Designing a minibinder against a heavy-metal-associated domain

The starting design is a helical minibinder of 94 residues that rests its first two helices against a helix and the neighbouring strand of its target, a heavy-metal-associated domain-containing protein from Gemmatimonadota.

Target sequence: MTSLQLTIDGMSCGHCVMAVQKALRALDGVDVQQVQIGSASLQFDPAKRTANDILEAVRDAGYEPHTAANA

Starting binder sequence: SSEEELRRLRERLDELMLRLFFLLYRAVKEEEEVVDRGFELMEEYFEAEDPEEMLEAARELIRLARRYESEEMREVIREIRRVRRRMLRIVRSQ

Computed backbone of the complex, before any changes:
Amino acid sequence: MTSLQLTIDGMSCGHCVMAVQKALRALDGVDVQQVQIGSASLQFDPAKRTANDILEAVRDAGYEPHTAANA
Amino acid sequence: SSEEELRRLRERLDELMLRLFFLLYRAVKEEEEVVDRGFELMEEYFEAEDPEEMLEAARELIRLARRYESEEMREVIREIRRVRRRMLRIVRSQ
């Protein structure tokens, strides 16, 4: 499992948190550790998912994610 | 004012409800029925049209979460009950 920390733009309320958590829960191979306003922490199986799969799921929920190790 | 106090309490309650749901989710994520019920209650909470409906959803989430109680969860539940009681007093005094 690989750890991933996201910051997530556009998350300003509890609905946003629930939407993101639901979207991430739907991904096979992803273990959601915590979702809060503006951020998420998770682990994923790199054999099943890429970091981009996770970013796209958050975008599909309506929010803009960034990895915390932004380079 | 009562309206301003309700706003502050609501903001606090939102934070506590999210924290409780997350703690519950982490505890029971393999139990699909429990997770689904938790999501339903959070939706009811955030989409409630009146304060008593919102506060009843909070009570129901507590009832669900108590079955999987941890020390951290117990503290959050205590805080939710405190905030809920104060909000009910204000709502019912109007």
């Amino acid at each position: 499992m690989t750890s991933l920390q996201l910051t997530i733009d556009g998350m300003s309320c509890g609905h946003c948190v629930m939407a993101v958590q639901k979207a991430l829960r739907a991904l096979d191979g992803v273990d959601v550790q915590q979702v809060q306003i503006g951020s998420a922490s998770l682990q994923f199986d790199p054999a099943k998912r890429t970091a981009n799969d996770i970013l796209e799921a958050v975008r599909d929920a309506g929010y803009e994610p960034h990895t915390a190790a932004n380079a | 004012s009562s309206e301003e106090e309700l706003r502050r309490l609501r903001e606090r309650l939102d934070e506590l409800m999210l924290r409780l749901f997350f703690l519950l989710y982490r505890a029971v994520k393999e139990e699909e029925e429990v997770v689904d019920r938790g999501f339903e209650l959070m939706e009811e909470y955030f989409e409630a049209e009146d304060p008593e409906e919102m506060l009843e959803a909070a009570r129901e989430l507590i009832r669900l979460a108590r079955r999987y109680e941890s020390e951290e969860m117990r503290e959050v539940i205590r805080e939710i009950r405190r905030v809920r009681r104060r909000m009910l007093r204000i709502v019912r005094s109007q």

From binder helix 1, L18 and F21 meet target M18, F22 lies against target Q33 and Q34, and Y25 leans on target R25. From helix 2, V35, F39, M42 and F46 line the target helix between R25 and G14. Binder K29 forms a salt bridge with target D31, and binder D36 forms one with target R25.

All structures and outcomes here come from computer prediction, not from experiments. Each candidate carries substitutions in the binder and is compared with the parent, the best design up to that point.

The first candidate combines R67K in helix 3 with R85A in helix 4. Neither arginine has a lasting contact with the target. The modelled interface is essentially unchanged, and the parent stays. The new residues also make no lasting contact, which probably explains the indifference.

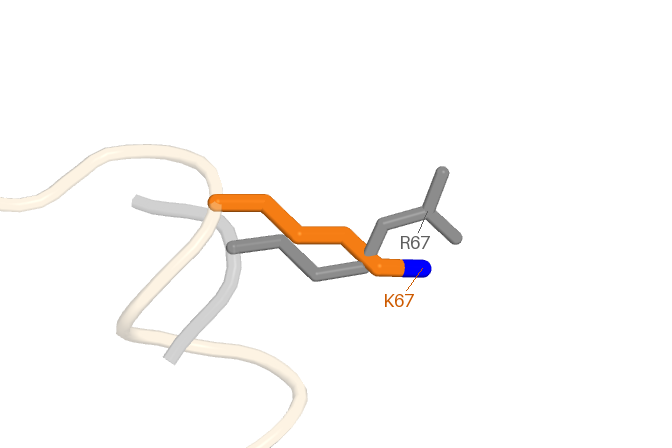
R67K, with no target residue near enough to draw; close-ups show the old side chain in gray, the new one in orange and target residues in blue. The close-ups each come from a single predicted structure, whose polar contacts are dashed; the text follows the consensus of the predictions, so the two can differ.

Next come F21M and F46Y. Binder F21 sits against target M18 and Q21, while F46 covers target G14, H15 and M18. The result is a predicted loss, and the pair is dropped. The binder has no reliable placement on the target. Methionine may be a poor stand-in for the rigid ring at 21, but the two substitutions cannot be judged separately here.

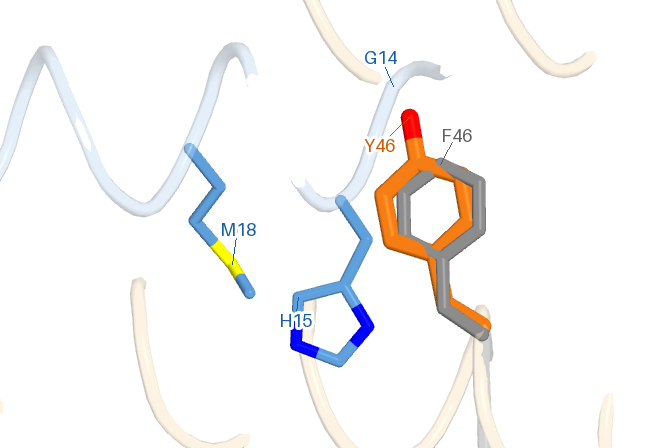
F46Y beside target G14, H15 and M18.

F22Q replaces the ring lying against target Q33 and Q34. The modelled interface improves, and this candidate becomes the parent. Binder Q22 hydrogen bonds to target Q21 and to the backbone of target V35. A strand edge offers polar backbone groups that phenylalanine cannot pair with, so an amide plausibly suits this spot better.

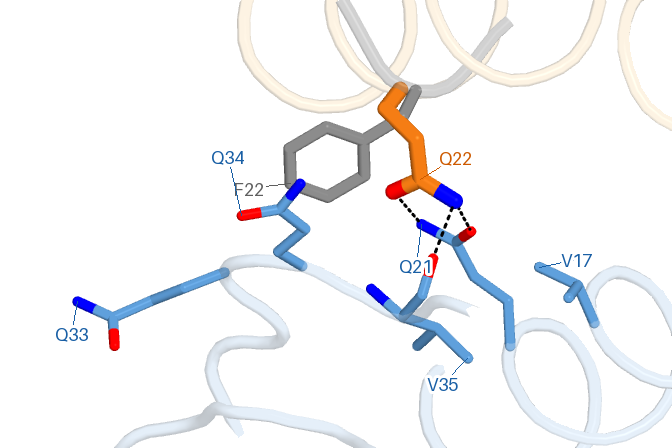
F22Q with target V17, Q21, Q33, Q34 and V35.

L18Y changes a leucine that, in this parent, nestles against target G14, V17 and M18. This brings a predicted loss, and leucine stays. The tyrosine touches only target V17. Binder F21 also loses target Q21, and binder Q22 loses its bond to the target V35 backbone, suggesting that the larger ring unsettles its neighbours along helix 1.

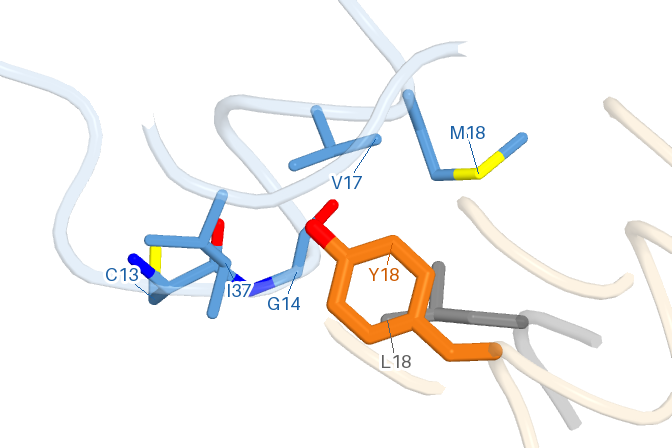
L18Y among target C13, G14, V17, M18 and I37.

F39E puts an acid in place of a ring that spans target M18, Q21, K22 and R25. It yields a predicted gain and is carried forward. The glutamate still lies against target M18, K22 and R25, and adds a salt bridge to R25. Elsewhere, binder Y25 gains a hydrogen bond to the target V32 backbone and binder E43 reaches target K22, while binder L18 lets go of target M18 and binder Q22 loses its bond to target Q21. The likely advantage is that glutamate keeps some packing through its carbon stem while complementing a positively charged patch.

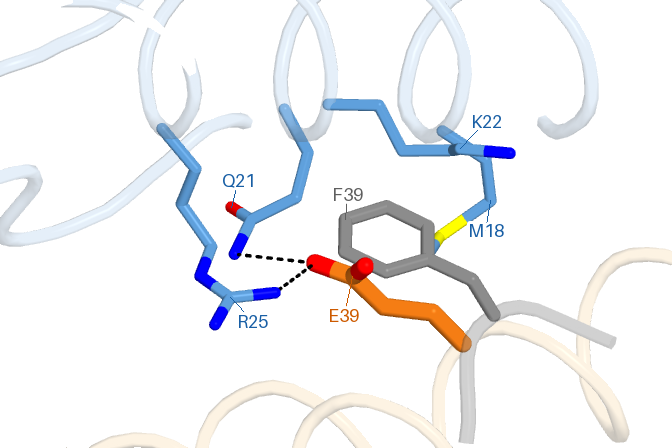
F39E facing target M18, Q21, K22 and R25.

Another candidate joins Q22N, V35L and F46Y. In the parent, Q22 touches target Q34 and bonds to the target V35 backbone, binder V35 rests on target R25, and F46 covers target G14, H15 and M18. The modelled interface deteriorates sharply, so none is kept. N22 retains target Q34 but lacks the backbone bond, L35 still meets target R25, Y46 misses target H15, and binder L18 loses target G14. Asparagine may be too short to reach the strand backbone, though any of the substitutions could contribute.

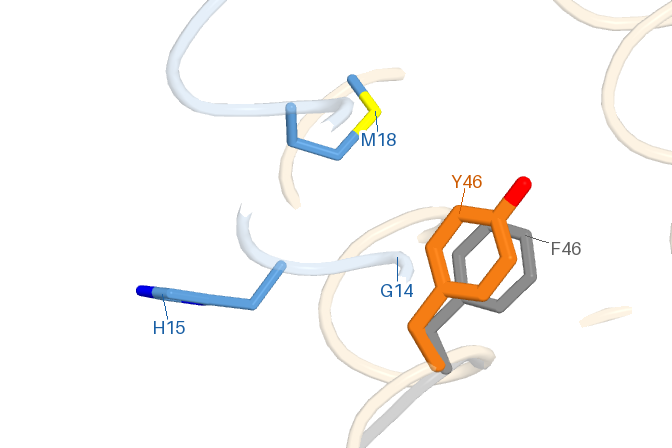
F46Y near target G14, H15 and M18, with the old binder laid onto the new pose.

Q22W, E32D and F46M are tried together. Q22 holds the target strand at Q34 and V35, E32 only grazes target R25, and F46 lies over target G14, H15 and M18. The prediction is a loss, leaving the parent in place. Yet W22 keeps the backbone bond and spreads over target V17, Q21, Q34 and V35, and D32 forms a salt bridge with target R25. M46 meets target G14 and H15, with a backbone hydrogen bond to H15, but gives up target M18, and binder E47 loses its bond to H15. Those lost contacts may outweigh the additions.

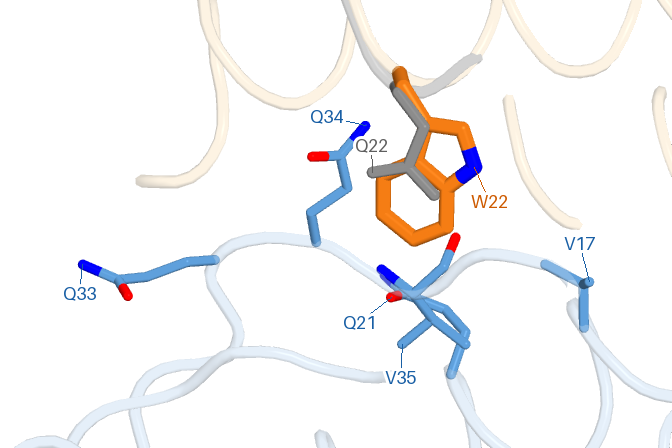
Q22W with target V17, Q21, Q33, Q34 and V35.

The next combination is L18H, Y25Q and V35E. L18 touches target G14 and V17, Y25 leans on target V32 and bonds to its backbone, and binder V35 meets target R25. A large predicted loss rules the set out. No dependable bound arrangement emerges, perhaps because making all these side chains more polar removes too much nonpolar packing at once.

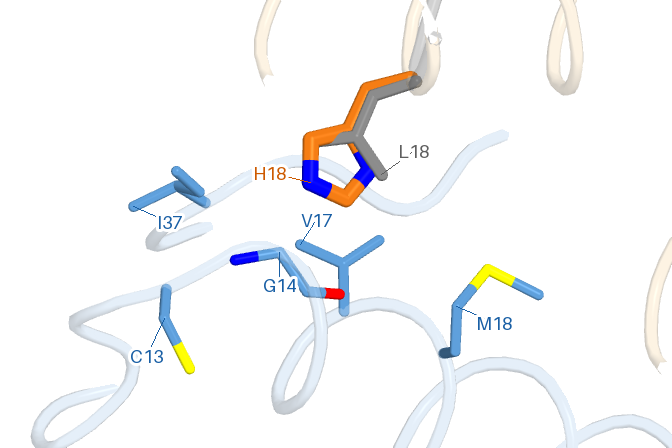
L18H near target C13, G14, V17, M18 and I37, with the variant laid onto the parent's pose.

F21A is paired with V35W, altering the ring against target M18 and Q21 and the valine against target R25. The modelled interface deteriorates severely, and both are discarded. The binder's position becomes uncertain. Alanine could leave a hollow and tryptophan could crowd target R25, and either might be enough.

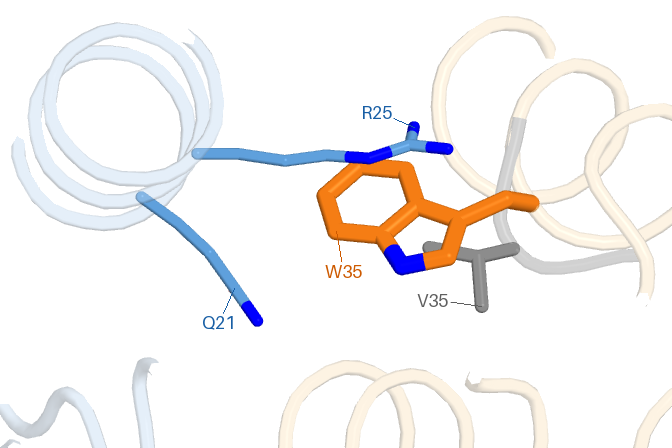
V35W beside target Q21 and R25.

Y25F and F46Y remove a hydroxyl from one ring and add one to another. Y25 contacts target V32 and bonds to its backbone, and F46 covers target G14, H15 and M18. Together they give a predicted gain and make the new parent. F25 gives up the hydrogen bond but lies against target Q21, V32 and Q33, while Y46 keeps the old ring's partners. Binder E43 trades its packing on target K22 for a hydrogen bond to target H15, as binder E47 loses its own. Better seating of ring 25 may help, but neither substitution can take the credit alone. F46Y has also appeared in losing combinations, a reminder that a shared outcome says little about each member.

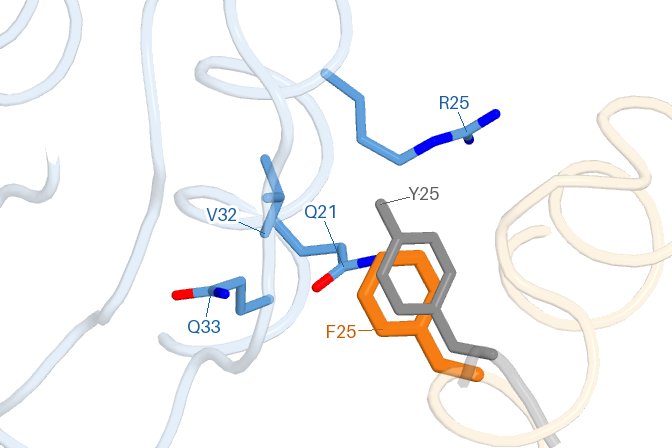
Y25F with target Q21, R25, V32 and Q33.

D36P and Y46W change the aspartate that pairs with target R25 and the tyrosine over target G14, H15 and M18. The predicted loss is large, and the parent is retained. P36 scarcely reaches target R25 and W46 no longer meets target M18, although binder K29 gains a hydrogen bond to the target V32 backbone. Proline removes the salt bridge and may also distort helix 2, since it lacks the backbone hydrogen that helical bonding uses.

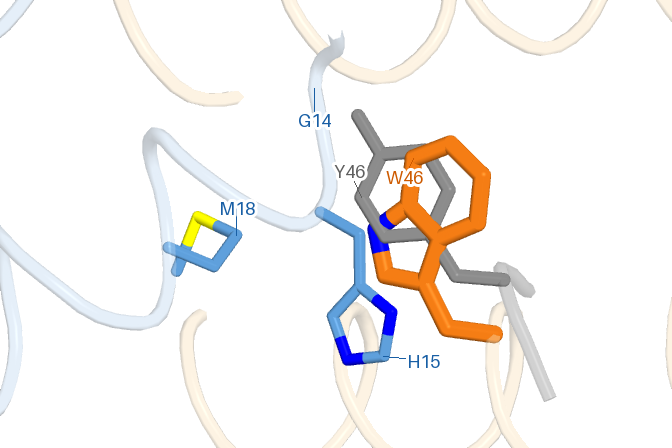
Y46W beside target G14, H15 and M18.

F21L, on its own, replaces the ring against target M18 and Q21 with a branched hydrophobic side chain. The modelled interface deteriorates markedly, so phenylalanine stays. There is no longer a trustworthy docking position. Because this substitution is isolated, it suggests that being hydrophobic is not enough here and that the size and flat shape of the ring matter.

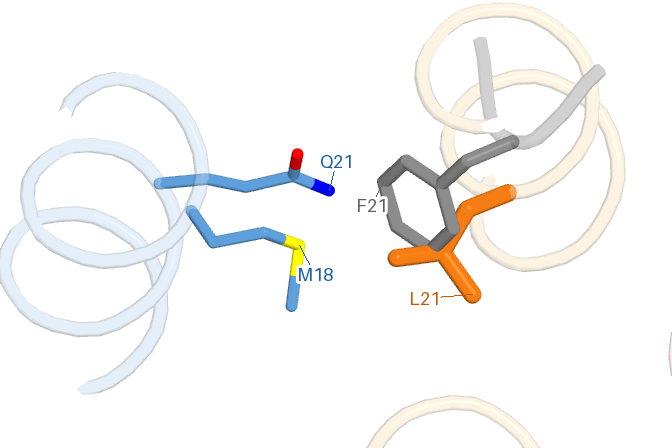
F21L against target M18 and Q21.

Q22H, D36F and E39V follow. Q22 bonds to the target V35 backbone, and both acids form salt bridges with target R25, with E39 also touching target M18 and K22 and bonding to target Q21. This candidate suffers a large predicted loss and is set aside. Its placement is unresolved. Stripping both acids from around target R25 is a plausible cause, though the histidine may add to the damage.

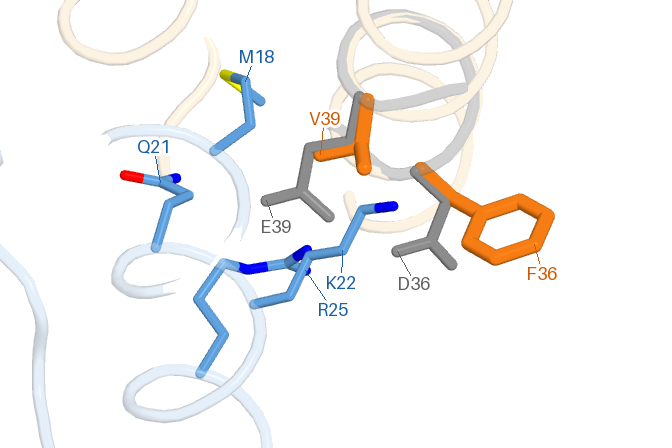
E39V and D36F near target M18, Q21, K22 and R25, with the variant laid onto the parent's pose.

G38A, E44R and E47T all fall in helix 2. G38 and E44 make no persistent contact with the target, and E47 just brushes target H15. The modelled interface improves, and all are carried into the new parent. A38 and R44 remain out of steady contact and T47 only brushes target H15, so the contacts do not explain the gain. Alanine favors a helix more than glycine does and might steady the binder, but that is conjecture.

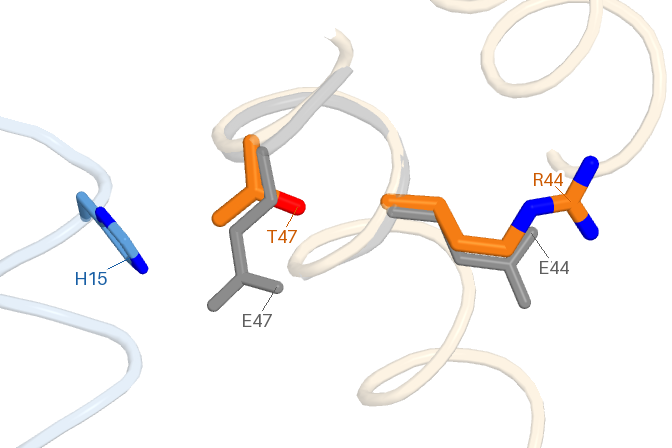
E47T and E44R, with target H15.

F25G, E32F and E39R make up another candidate. F25 now rests on target R25 and V32, E32 skims target R25, and E39 lies along target M18, Q21, K22 and R25. A heavy predicted loss follows, and the parent stands. No convincing complex forms in the model. Glycine removes a packing ring and arginine brings positive charge toward target K22 and R25, both likely liabilities.

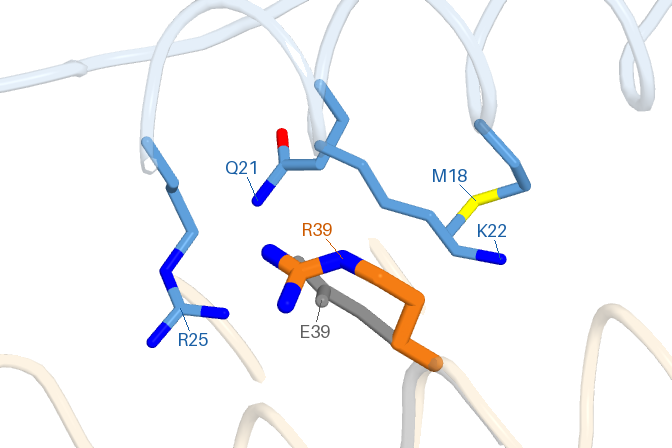
E39R near target M18, Q21, K22 and R25, with the variant laid onto the parent's pose.

F21W enlarges the ring that meets target M18 and Q21. The outcome is a predicted loss, and it is not adopted. Tryptophan keeps both partners, but binder F25 loses target R25. An aromatic face seems able to serve here, while the extra bulk may shift the next turn of the helix.

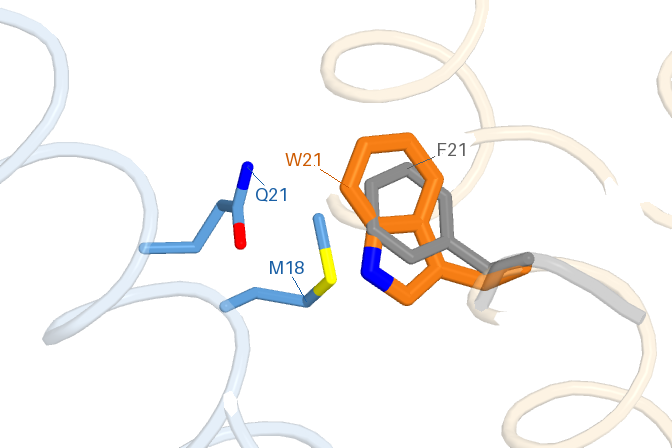
F21W against target M18 and Q21.

M42I swaps out a methionine that touches target M18. The modelled interface deteriorates, so methionine remains. Isoleucine touches the same residue, leaving no explanation in the contacts. Its shorter, branched side chain may simply adapt less well than a flexible one.

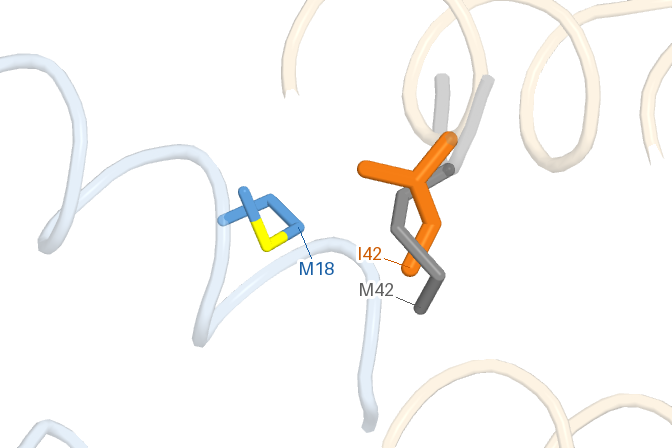
M42I beside target M18.

F21Y, F25V and E39Q are combined. F21 meets target M18 and Q21, F25 meets target R25 and V32, and E39 runs along the target helix to its salt bridge with R25. The candidate shows a large predicted loss and is rejected. It has no well-defined position on the target. An added hydroxyl at 21, a smaller side chain at 25 and a lost charge at 39 could each be responsible.

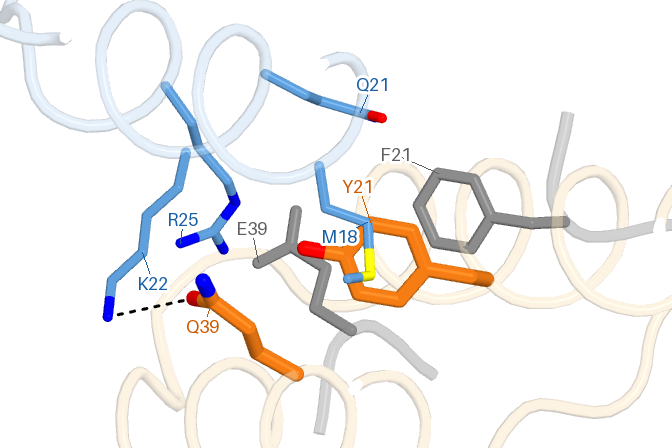
E39Q and F21Y with target M18, Q21, K22 and R25.

The best design overall is the parent established by G38A, E44R and E47T, which also carries F22Q, F39E, Y25F and F46Y. It represents a large predicted gain over the start, and its interface is modelled with confidence.

Final binder sequence: SSEEELRRLRERLDELMLRLFQLLFRAVKEEEEVVDRAEELMERYYTAEDPEEMLEAARELIRLARRYESEEMREVIREIRRVRRRMLRIVRSQ

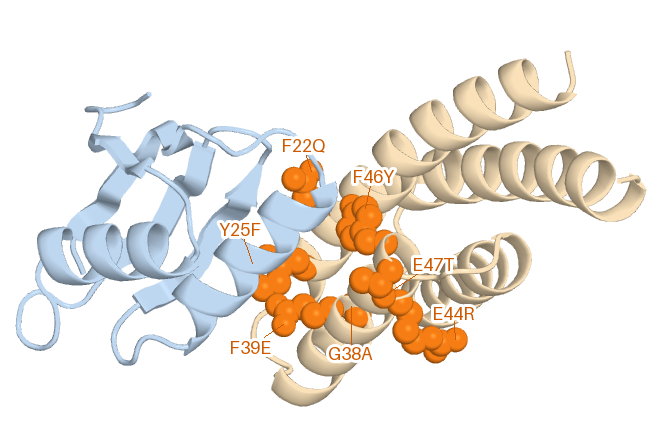
The whole final complex, with the target in pale blue, the binder in pale orange and side chains that differ from the start as orange spheres.

The predictions favor a binder that surrounds target M18 with well-fitted, largely nonpolar side chains. Phenylalanine at binder 21 is the clearest preference, since both leucine and tryptophan do worse on their own. Methionine at 42 is preferred to isoleucine, and a ring at 46, tyrosine in the best design, covers target G14, H15 and M18. Nearby, leucine at binder 18 fits against target V17 and I37, while phenylalanine at 25 and valine at 35 rest on target R25, the ring also reaching target V32.

Around this packing, the predictions favor polar partners: glutamine at binder 22 for the target V35 backbone, acids at 36 and 39 for target R25, glutamate at 43 for target H15 and K22, and lysine at 29 for target D31. Of these, only Q22 and E39 are supported by isolated substitutions. The modelled results argue against resizing the ring at 21 or putting tyrosine at 18. Less directly, because the evidence comes from combinations, they also discourage shrinking 25, placing proline at 36, and removing or reversing the negative charge that faces target K22 and R25.